# A nanobody against a bacterial Mor transcription activator domain

The nanobody covers a mostly helical surface where exposed hydrophobic side chains lie beside acidic and basic ones. That surface belongs to a bacterial Mor transcription activator domain-containing protein.

Target sequence: MSDVLVEFIREEIYQEGMRRGLDPKNALDTASVVEARIRQTFGGHEMYIHAMKKGARNQLIFADFSGNNHDQVCLKWGISRRTLQRIVADSYGAR

Starting nanobody: QVQLVESGGGSVQAGGSLRLSCAASGTIDGSFIMGWFRQAPGKEREGVAALSTSSGSTYYADSVKGRFTVSLDNAKNTVYLQMNSLKPEDTALYYCAALQFIWDPGGPAGVLAYWGQGTQVTVSA

A model of the two together, with the target as the first chain:
């Protein structure tokens, strides 16, 4: 994918975040995460790009976790077991 | 979830025109970037054109500027690529793609990408 197309996508995401009332840092961070994902993962018949705030991503990860499906959740979300254990602990407030 | 189905590919002589269509399942609202990509044999997939559904802004690759036009028909949930003055080097498998931005009250929750299966465009000298 050309740098110019990726910059177009990045700028449109940033501007949409600003229109929706995000503070400029969150809008910029979101656009930068999407840009990085697009540069790394372009190709194939179907592609999912996860460009989420850490908290929102972690909530979806926690919703997938059943207590005994660690390997499945880690594979699906591209995270380590340590990261999953931290997400689960943070979601339950056990620190 | 969105499914994308391309149509309108085919064979034409150089200088001819084709219009590609990309029908989306569900409503295309102001949370998408819709685009067209192409891949010729032995080459990397390249972006051809894109359209922001929120701003109406468009992107075109330098190789197609002035010849190709991307547009959206909201009533039909369909994105078009009008291809004029076609050249043999435009021969490729053309893909429709969409980026959907998922927005929660607290900010962006995610970005999903969708791809069509592709439609062949062949331009002979």
């Amino acid at each position: 994918m050309s740098d110019v197309l990726v910059e177009f996508i990045r700028e449109e995401i940033y501007q949409e975040g600003m229109r929706r009332g995000l503070d400029p840092k969150n809008a910029l961070d979101t656009a930068s995460v999407v840009e990085a994902r697009i540069r790394q993962t372009f190709g194939g018949h179907e592609m999912y790009i996860h460009a989420m705030k850490k908290g929102a991503r972690n909530q979806l990860i926690f919703a997938d976790f059943s207590g005994n499906n660690h390997d499945q959740v880690c594979l699906k979300w591209g995270i380590s077991r340590r990261t999953l254990q931290r997400i689960v602990a943070d979601s339950y407030g056990a620190r | 979830q969105v499914q994308l189905v391309e149509s309108g590919g085919g064979s034409v002589q150089a200088g001819g025109s084709l219009r590609l269509s990309c029908a989306a399942s569900g409503t295309i609202d102001g949370s998408f970037i819709m685009g067209w990509f192409r891949q010729a044999p032995g080459k990397e997939r390249e972006g051809v054109a894109a359209l922001s559904t929120s701003s109406g802004s468009t992107y075109y690759a330098d190789s197609v500027k002035g010849r190709f036009t991307v547009s959206l028909d909201n009533a039909k949930n369909t994105v078009y690529l009008q291809m004029n003055s076609l050249k043999p080097e435009d021969t490729a498998l053309y893909y429709c793609a969409a980026l959907q931005f998922i927005w929660d009250p607290g900010g962006p929750a995610g970005v999903l990408a969708y791809w069509g299966q592709g439609t062949q465009v062949t331009v002979s000298a």

Residues are numbered sequentially along each chain, without an antibody scheme. All structures and outcomes here come from computation, and none from experiment. Each design is built from, and compared with, the best one so far, called the incumbent.

## The starting contacts of CDR2 and CDR3

What happens with asparagine in place of Ser54 and serine in place of Tyr59, both in CDR2? Predicted binding is about the same. Asn54 keeps a hydrogen bond to the target's Glu16 but drops the one to Arg19. Ser59 touches only the target's Phe8, whereas tyrosine also reached Ser2, Val4 and Leu5. The pose shifts, and new contacts from the binder's Phe32 may offset these losses.

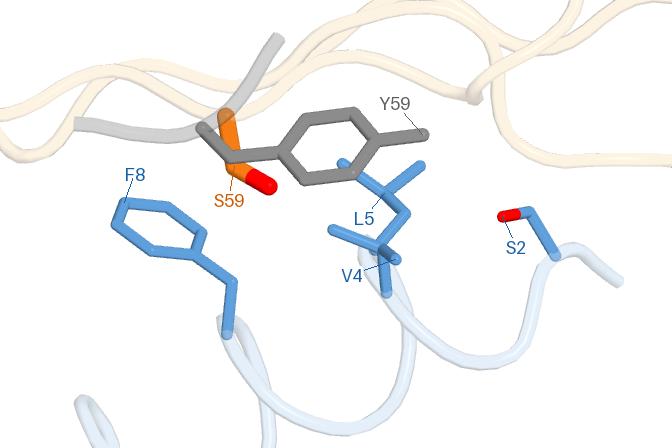
Serine in place of Tyr59 beside target Ser2, Val4, Leu5 and Phe8, with the old side chain gray, the new one orange and target residues blue. The close-ups each come from a single predicted structure, whose polar contacts are dashed; the discussion ignores those that don't recur across predictions.

What about leucine in place of Tyr59, lysine in place of Gly107, tyrosine in place of Ala109 and serine in place of Ala113? The score is essentially level. The three CDR3 positions only grazed the target before, and the new pose is too uncertain to interpret.

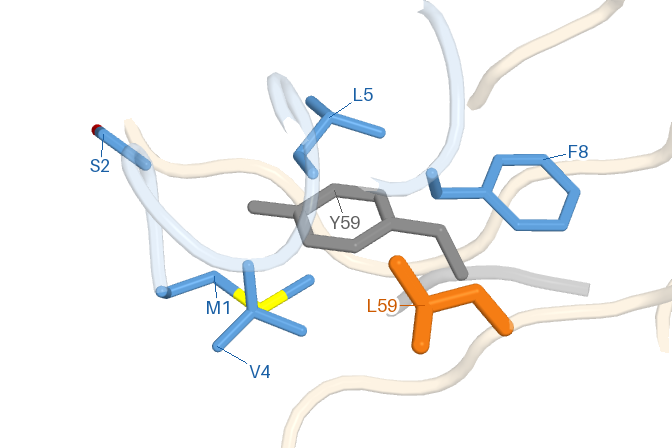
Leucine in place of Tyr59, with target Met1, Ser2, Val4, Leu5 and Phe8.

How does the nanobody fare with threonine in place of Gly30, isoleucine in place of both Leu99 and Val111, and asparagine in place of Ala113? The calculation shows no preference. Leu99 and Val111 lay against the target's Ile9 and Val34, but no reliable pose shows whether isoleucine does likewise. The starting nanobody remains the incumbent.

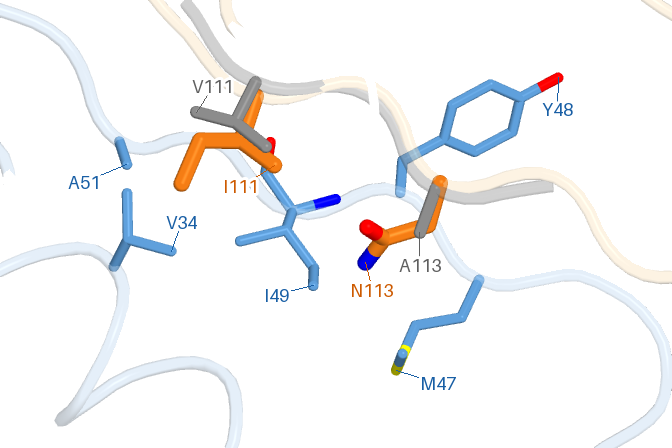
Isoleucine in place of Val111 and asparagine in place of Ala113, overlaid on the earlier pose near target Val34, Met47 and Tyr48.

## Around the target's Glu12, Glu16 and Thr30

What follows from alanine in place of Ser52 and phenylalanine in place of Ser54? Predicted binding is stronger, and this design becomes the incumbent. Ala52 still touches the target's Glu12, without serine's hydrogen bond. Phe54 trades hydrogen bonds to the target's Glu16 and Arg19 for packing against Glu12, Ile13 and Glu16. Glutamate has a nonpolar stem that a ring can cover, which may explain the gain, though the pose shifts and neither mutation is tested alone.

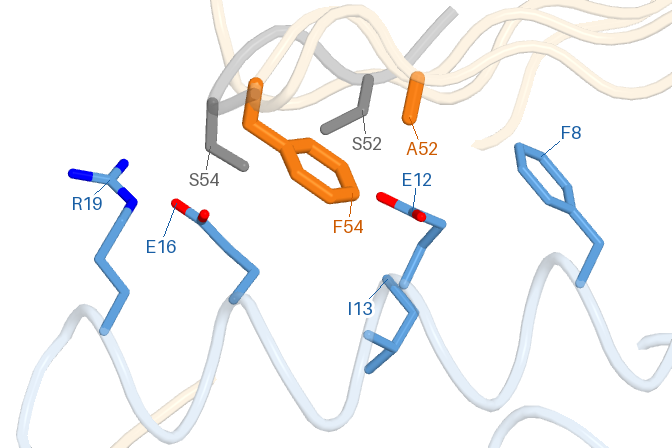
Phenylalanine in place of Ser54 and alanine in place of Ser52, with target Glu12, Ile13, Glu16 and Arg19.

And histidine in place of Phe54, with tyrosine in place of Ser57? This design is inferior by the score. It alters both the new ring and a serine that hydrogen-bonded to the target's Glu12, but an uncertain pose leaves the cause open.

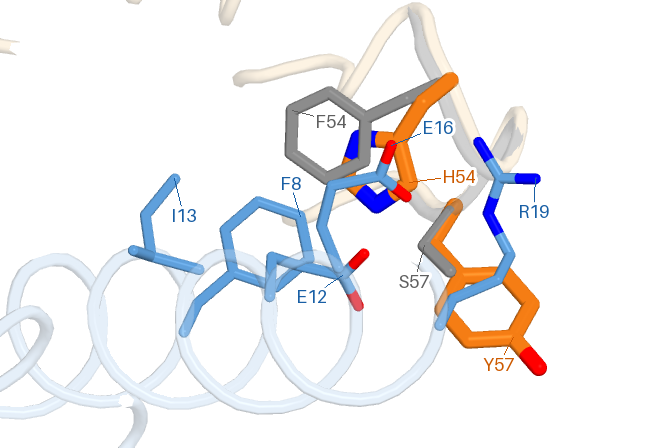
Histidine in place of Phe54 and tyrosine in place of Ser57, overlaid on the earlier pose beside target Phe8, Glu12 and Glu16.

What does valine in place of Pro108 do in CDR3? Predicted binding is much stronger, so the mutation is carried forward. Proline rested on the target's Thr30, whereas valine makes a backbone hydrogen bond to it and packs against Val34. Unlike proline, valine has a backbone NH to donate, and that plus a compact hydrophobic side chain plausibly accounts for the gain.

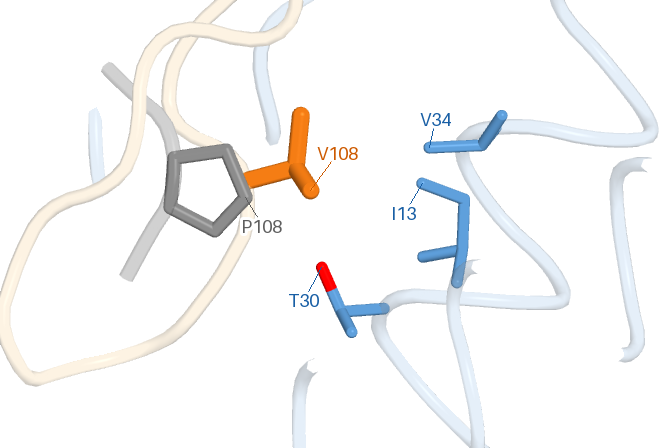
Valine in place of Pro108, with the old binder overlaid on the new pose near target Ile13, Thr30 and Val34.

How do threonine in place of Trp103 and glutamate in place of Ala109 compare? The calculation heavily disfavors them. Tryptophan spread across the target's Ile13, Glu16, Gly17, Arg20 and Thr30, while threonine merely brushes Arg20. In the shifted pose Glu109 gains a salt bridge to the target's Arg86, which apparently cannot repay the lost packing.

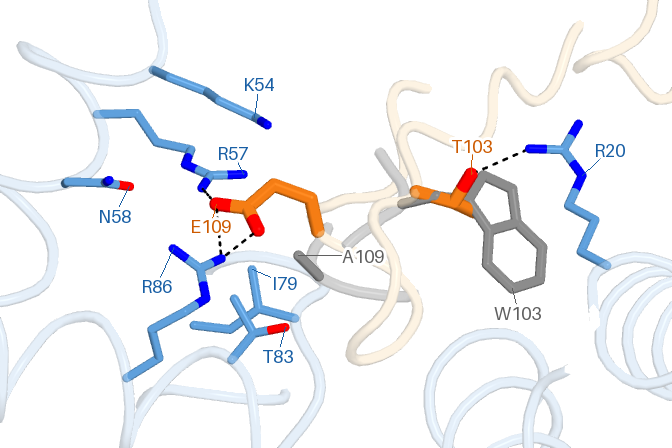
Threonine in place of Trp103 and glutamate in place of Ala109, with target residues including Arg20 and Arg86.

## CDR2 and the target's first helix

What comes of leucine in place of Phe54 and aspartate in place of Ser57? Predicted binding is much weaker. Leucine hardly reaches the target's Glu16, and Asp57 puts a negative charge beside Glu12, where serine made a hydrogen bond. Repulsion and poorer packing probably both contribute, and the binder's Val108 also loses its backbone bond.

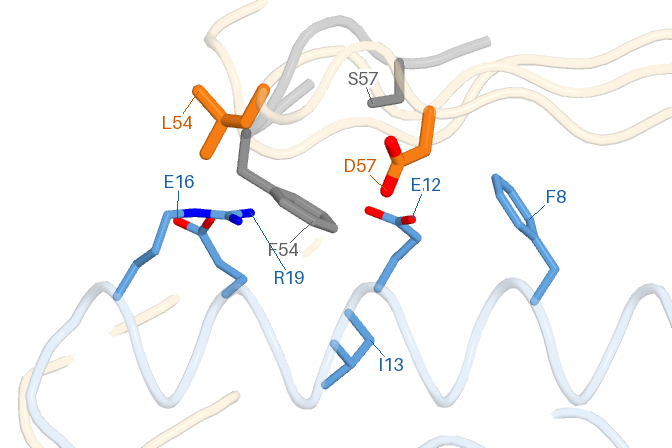
Aspartate in place of Ser57 and leucine in place of Phe54, with target Phe8, Glu12 and Glu16.

What about histidine in place of Ser55, tryptophan in place of Tyr59, phenylalanine in place of Ala113 and valine in place of Tyr114? The combination is disfavored. His55 hydrogen-bonds to the target's Arg19 instead of Glu12, and Trp59 covers the same residues as tyrosine. Phe113 reaches the target's Met47 and Ile49, while position 114 stays out of steady contact. Losing the Glu12 bond and Val108's backbone bond may outweigh the additions.

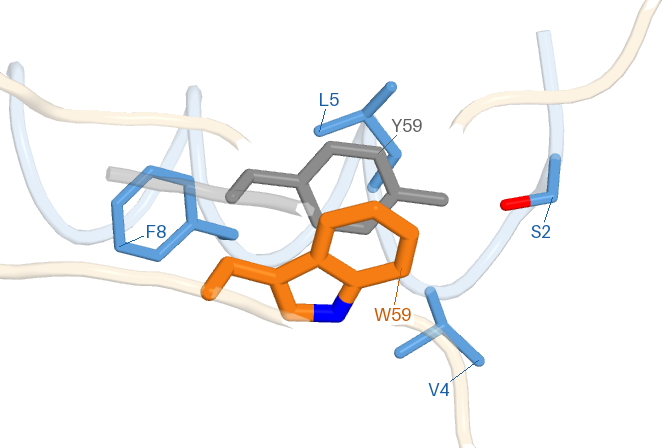
Tryptophan in place of Tyr59, with target Ser2, Val4, Leu5 and Phe8.

Where do asparagine in place of Phe54 and glycine in place of Ala113 leave the nanobody? It is far inferior by the score. Asn54 hydrogen-bonds to the target's Glu16 but gives up the ring's packing, and Gly113 loses a marginal touch on the target's Tyr48. Asparagine was tolerated earlier, but then it displaced a serine, with no ring to lose.

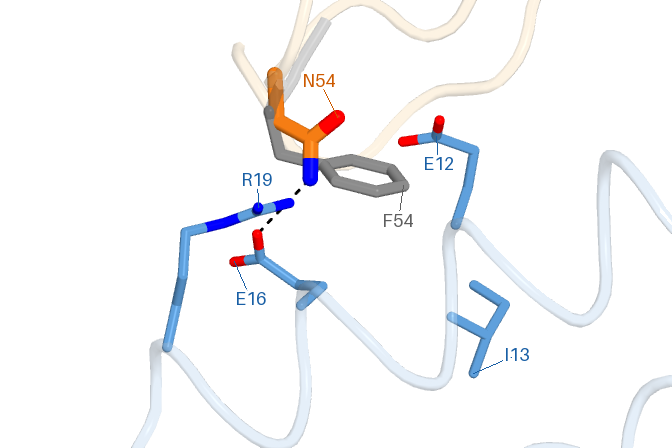
Asparagine in place of Phe54, with target Glu12, Ile13, Glu16 and Arg19.

## The two loops across the interface

What happens with leucine in place of Phe54, lysine in place of Thr58, isoleucine in place of Trp103 and threonine in place of Val108? Predicted binding weakens sharply. Leu54 and Ile103 only skim the surfaces the rings covered, and position 58 remains peripheral. As the pose shifts, Thr108 leaves the target's Thr30 and Val34 for Met52. These losses cannot be weighed separately.

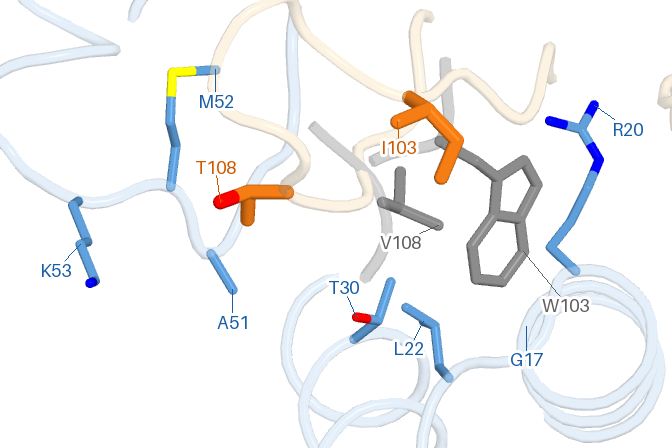
Isoleucine in place of Trp103 and threonine in place of Val108, with target Gly17, Arg20, Thr30 and Met52.

And leucine in place of Tyr59, glutamate in place of Trp103, tryptophan in place of Gly107 and valine in place of Leu112? The calculation strongly disfavors this design. Leu59 keeps tyrosine's partners, and Trp107 and Val112 find the target's Met52 and Tyr48. Glu103 forms a salt bridge with the target's Arg20 but abandons the rest of tryptophan's patch, which, along with Val108's lost contacts, is the likely cost.

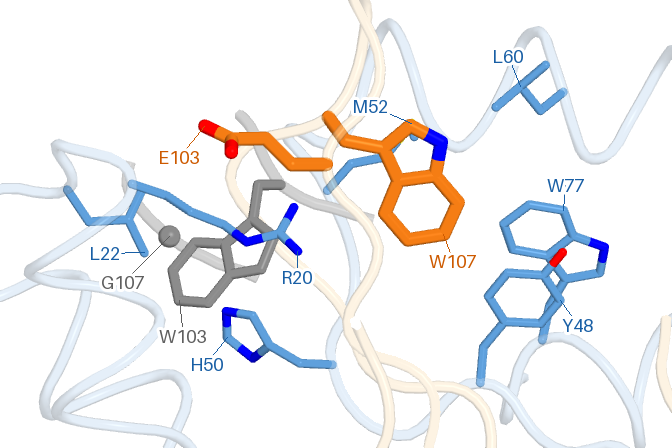
Glutamate in place of Trp103 and tryptophan in place of Gly107, with target Arg20, Leu22, Tyr48 and Met52.

What does lysine in place of Phe54 do alone? Predicted binding is weaker. Despite the target's nearby Glu12 and Glu16, lysine forms no salt bridge and only grazes Glu16 and Arg19. This suggests that the ring's coverage is worth more here than a complementary charge.

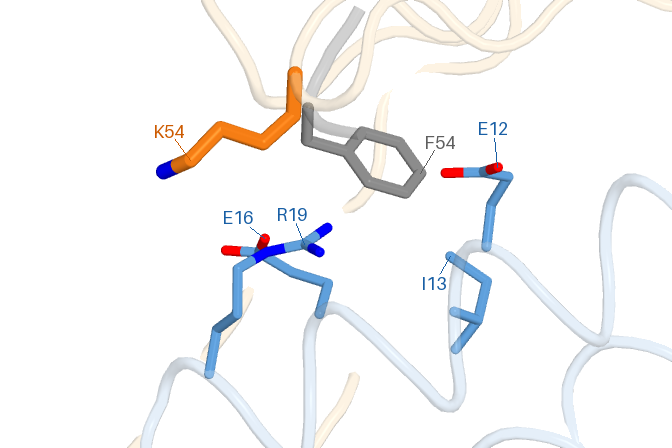
Lysine in place of Phe54, with target Glu12, Ile13, Glu16 and Arg19.

How about isoleucine in place of Gln100 in CDR3? The design is markedly inferior by the score. Neither residue touches the target steadily, so direct contacts do not explain this. Val108 loses its backbone bond, hinting at an effect on loop shape.

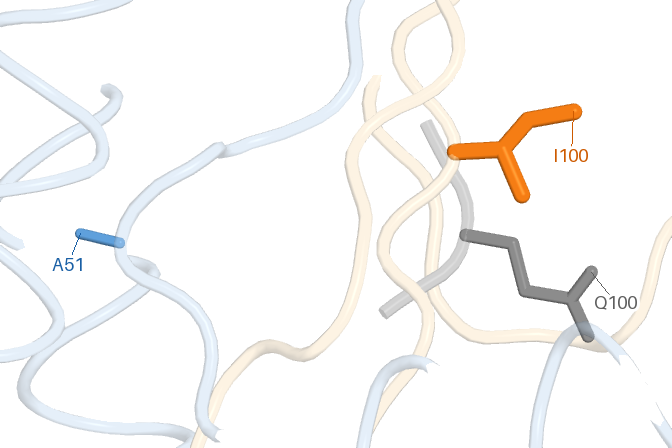
Isoleucine in place of Gln100, with target Ala51.

What results from valine in place of Phe54, threonine in place of Ser57, isoleucine in place of Tyr59 and leucine in place of Val108? Predicted binding is far weaker. The three CDR2 positions lose, respectively, packing on the target's Glu12, a hydrogen bond to it, and contact with Leu5. Leu108 touches the target's Thr30 and Ala51 in a shifted pose, without the backbone bond or Val34. Hydrophobicity alone seems insufficient.

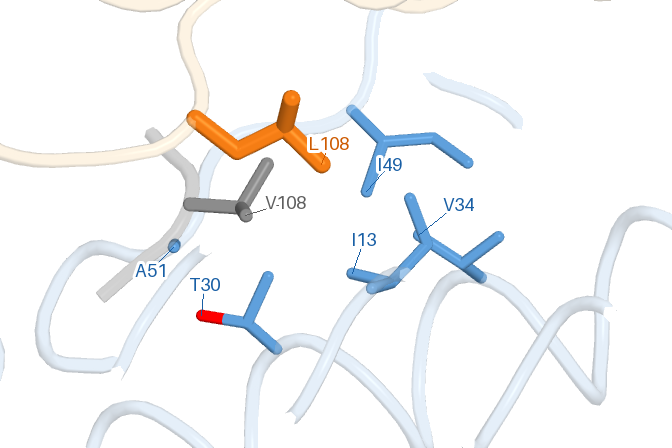
Leucine in place of Val108, with target Thr30, Val34 and Ala51.

What about serine in place of Pro105, valine in place of Ala109, aspartate in place of Gly110 and phenylalanine in place of Ala113? The calculation favors this design, making it the incumbent. Ser105 and Val109 stay at the fringe. Asp110 gains a salt bridge to the target's Arg37, and Phe113, where alanine scarcely made contact, lies against Arg37, Ile38, Thr41 and Phe42. Both plausibly help, though neither is isolated. Phe113 had other partners in the earlier, disfavored combination, so its value may depend on this shifted pose.

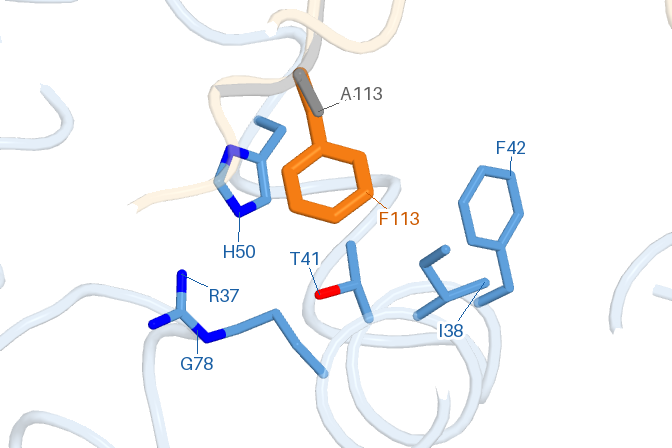
Phenylalanine in place of Ala113, with the old binder overlaid on the new pose near target Arg37, Ile38, Thr41 and Phe42.

## What the target asks of a binder

The best design overall carries Ala52, Phe54, Ser105, Val108, Val109, Asp110 and Phe113. It is far superior to the start by the score, and its interface is predicted with confidence.

Its sequence: QVQLVESGGGSVQAGGSLRLSCAASGTIDGSFIMGWFRQAPGKEREGVAALATFSGSTYYADSVKGRFTVSLDNAKNTVYLQMNSLKPEDTALYYCAALQFIWDSGGVVDVLFYWGQGTQVTVSA

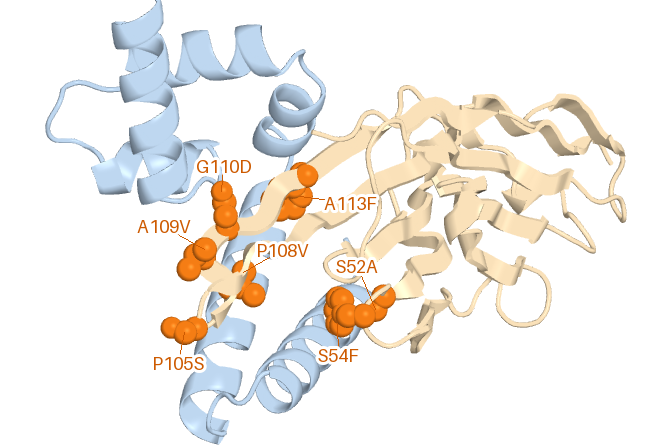
The whole final complex, with the target pale blue, the binder pale orange and side chains that differ from the start as orange spheres.

The predictions favor broad aromatic side chains along the target's first helix: the binder's Phe54 over Glu12 and Glu16, and its Trp103 from Ile13 to Arg20. The binder's Ser55 and Ser57 supply small, neutral hydrogen-bonding partners for the target's Glu12. Its Phe37, Tyr59, Leu99, Phe101 and Trp115 cover hydrophobic surface, although position 59 appears less demanding.

In CDR3, the best-supported choice is Val108, with a backbone bond to the target's Thr30 and packing against Val34. Asp110 and Phe113, beside the target's Arg37, are favored as part of a group.

The calculations argue against trading the rings at binder positions 54 and 103 for nonaromatic side chains, even to gain a hydrogen bond or salt bridge. They also discourage a negative charge at position 57 and isoleucine at position 100, where a residue with no steady target contact still matters.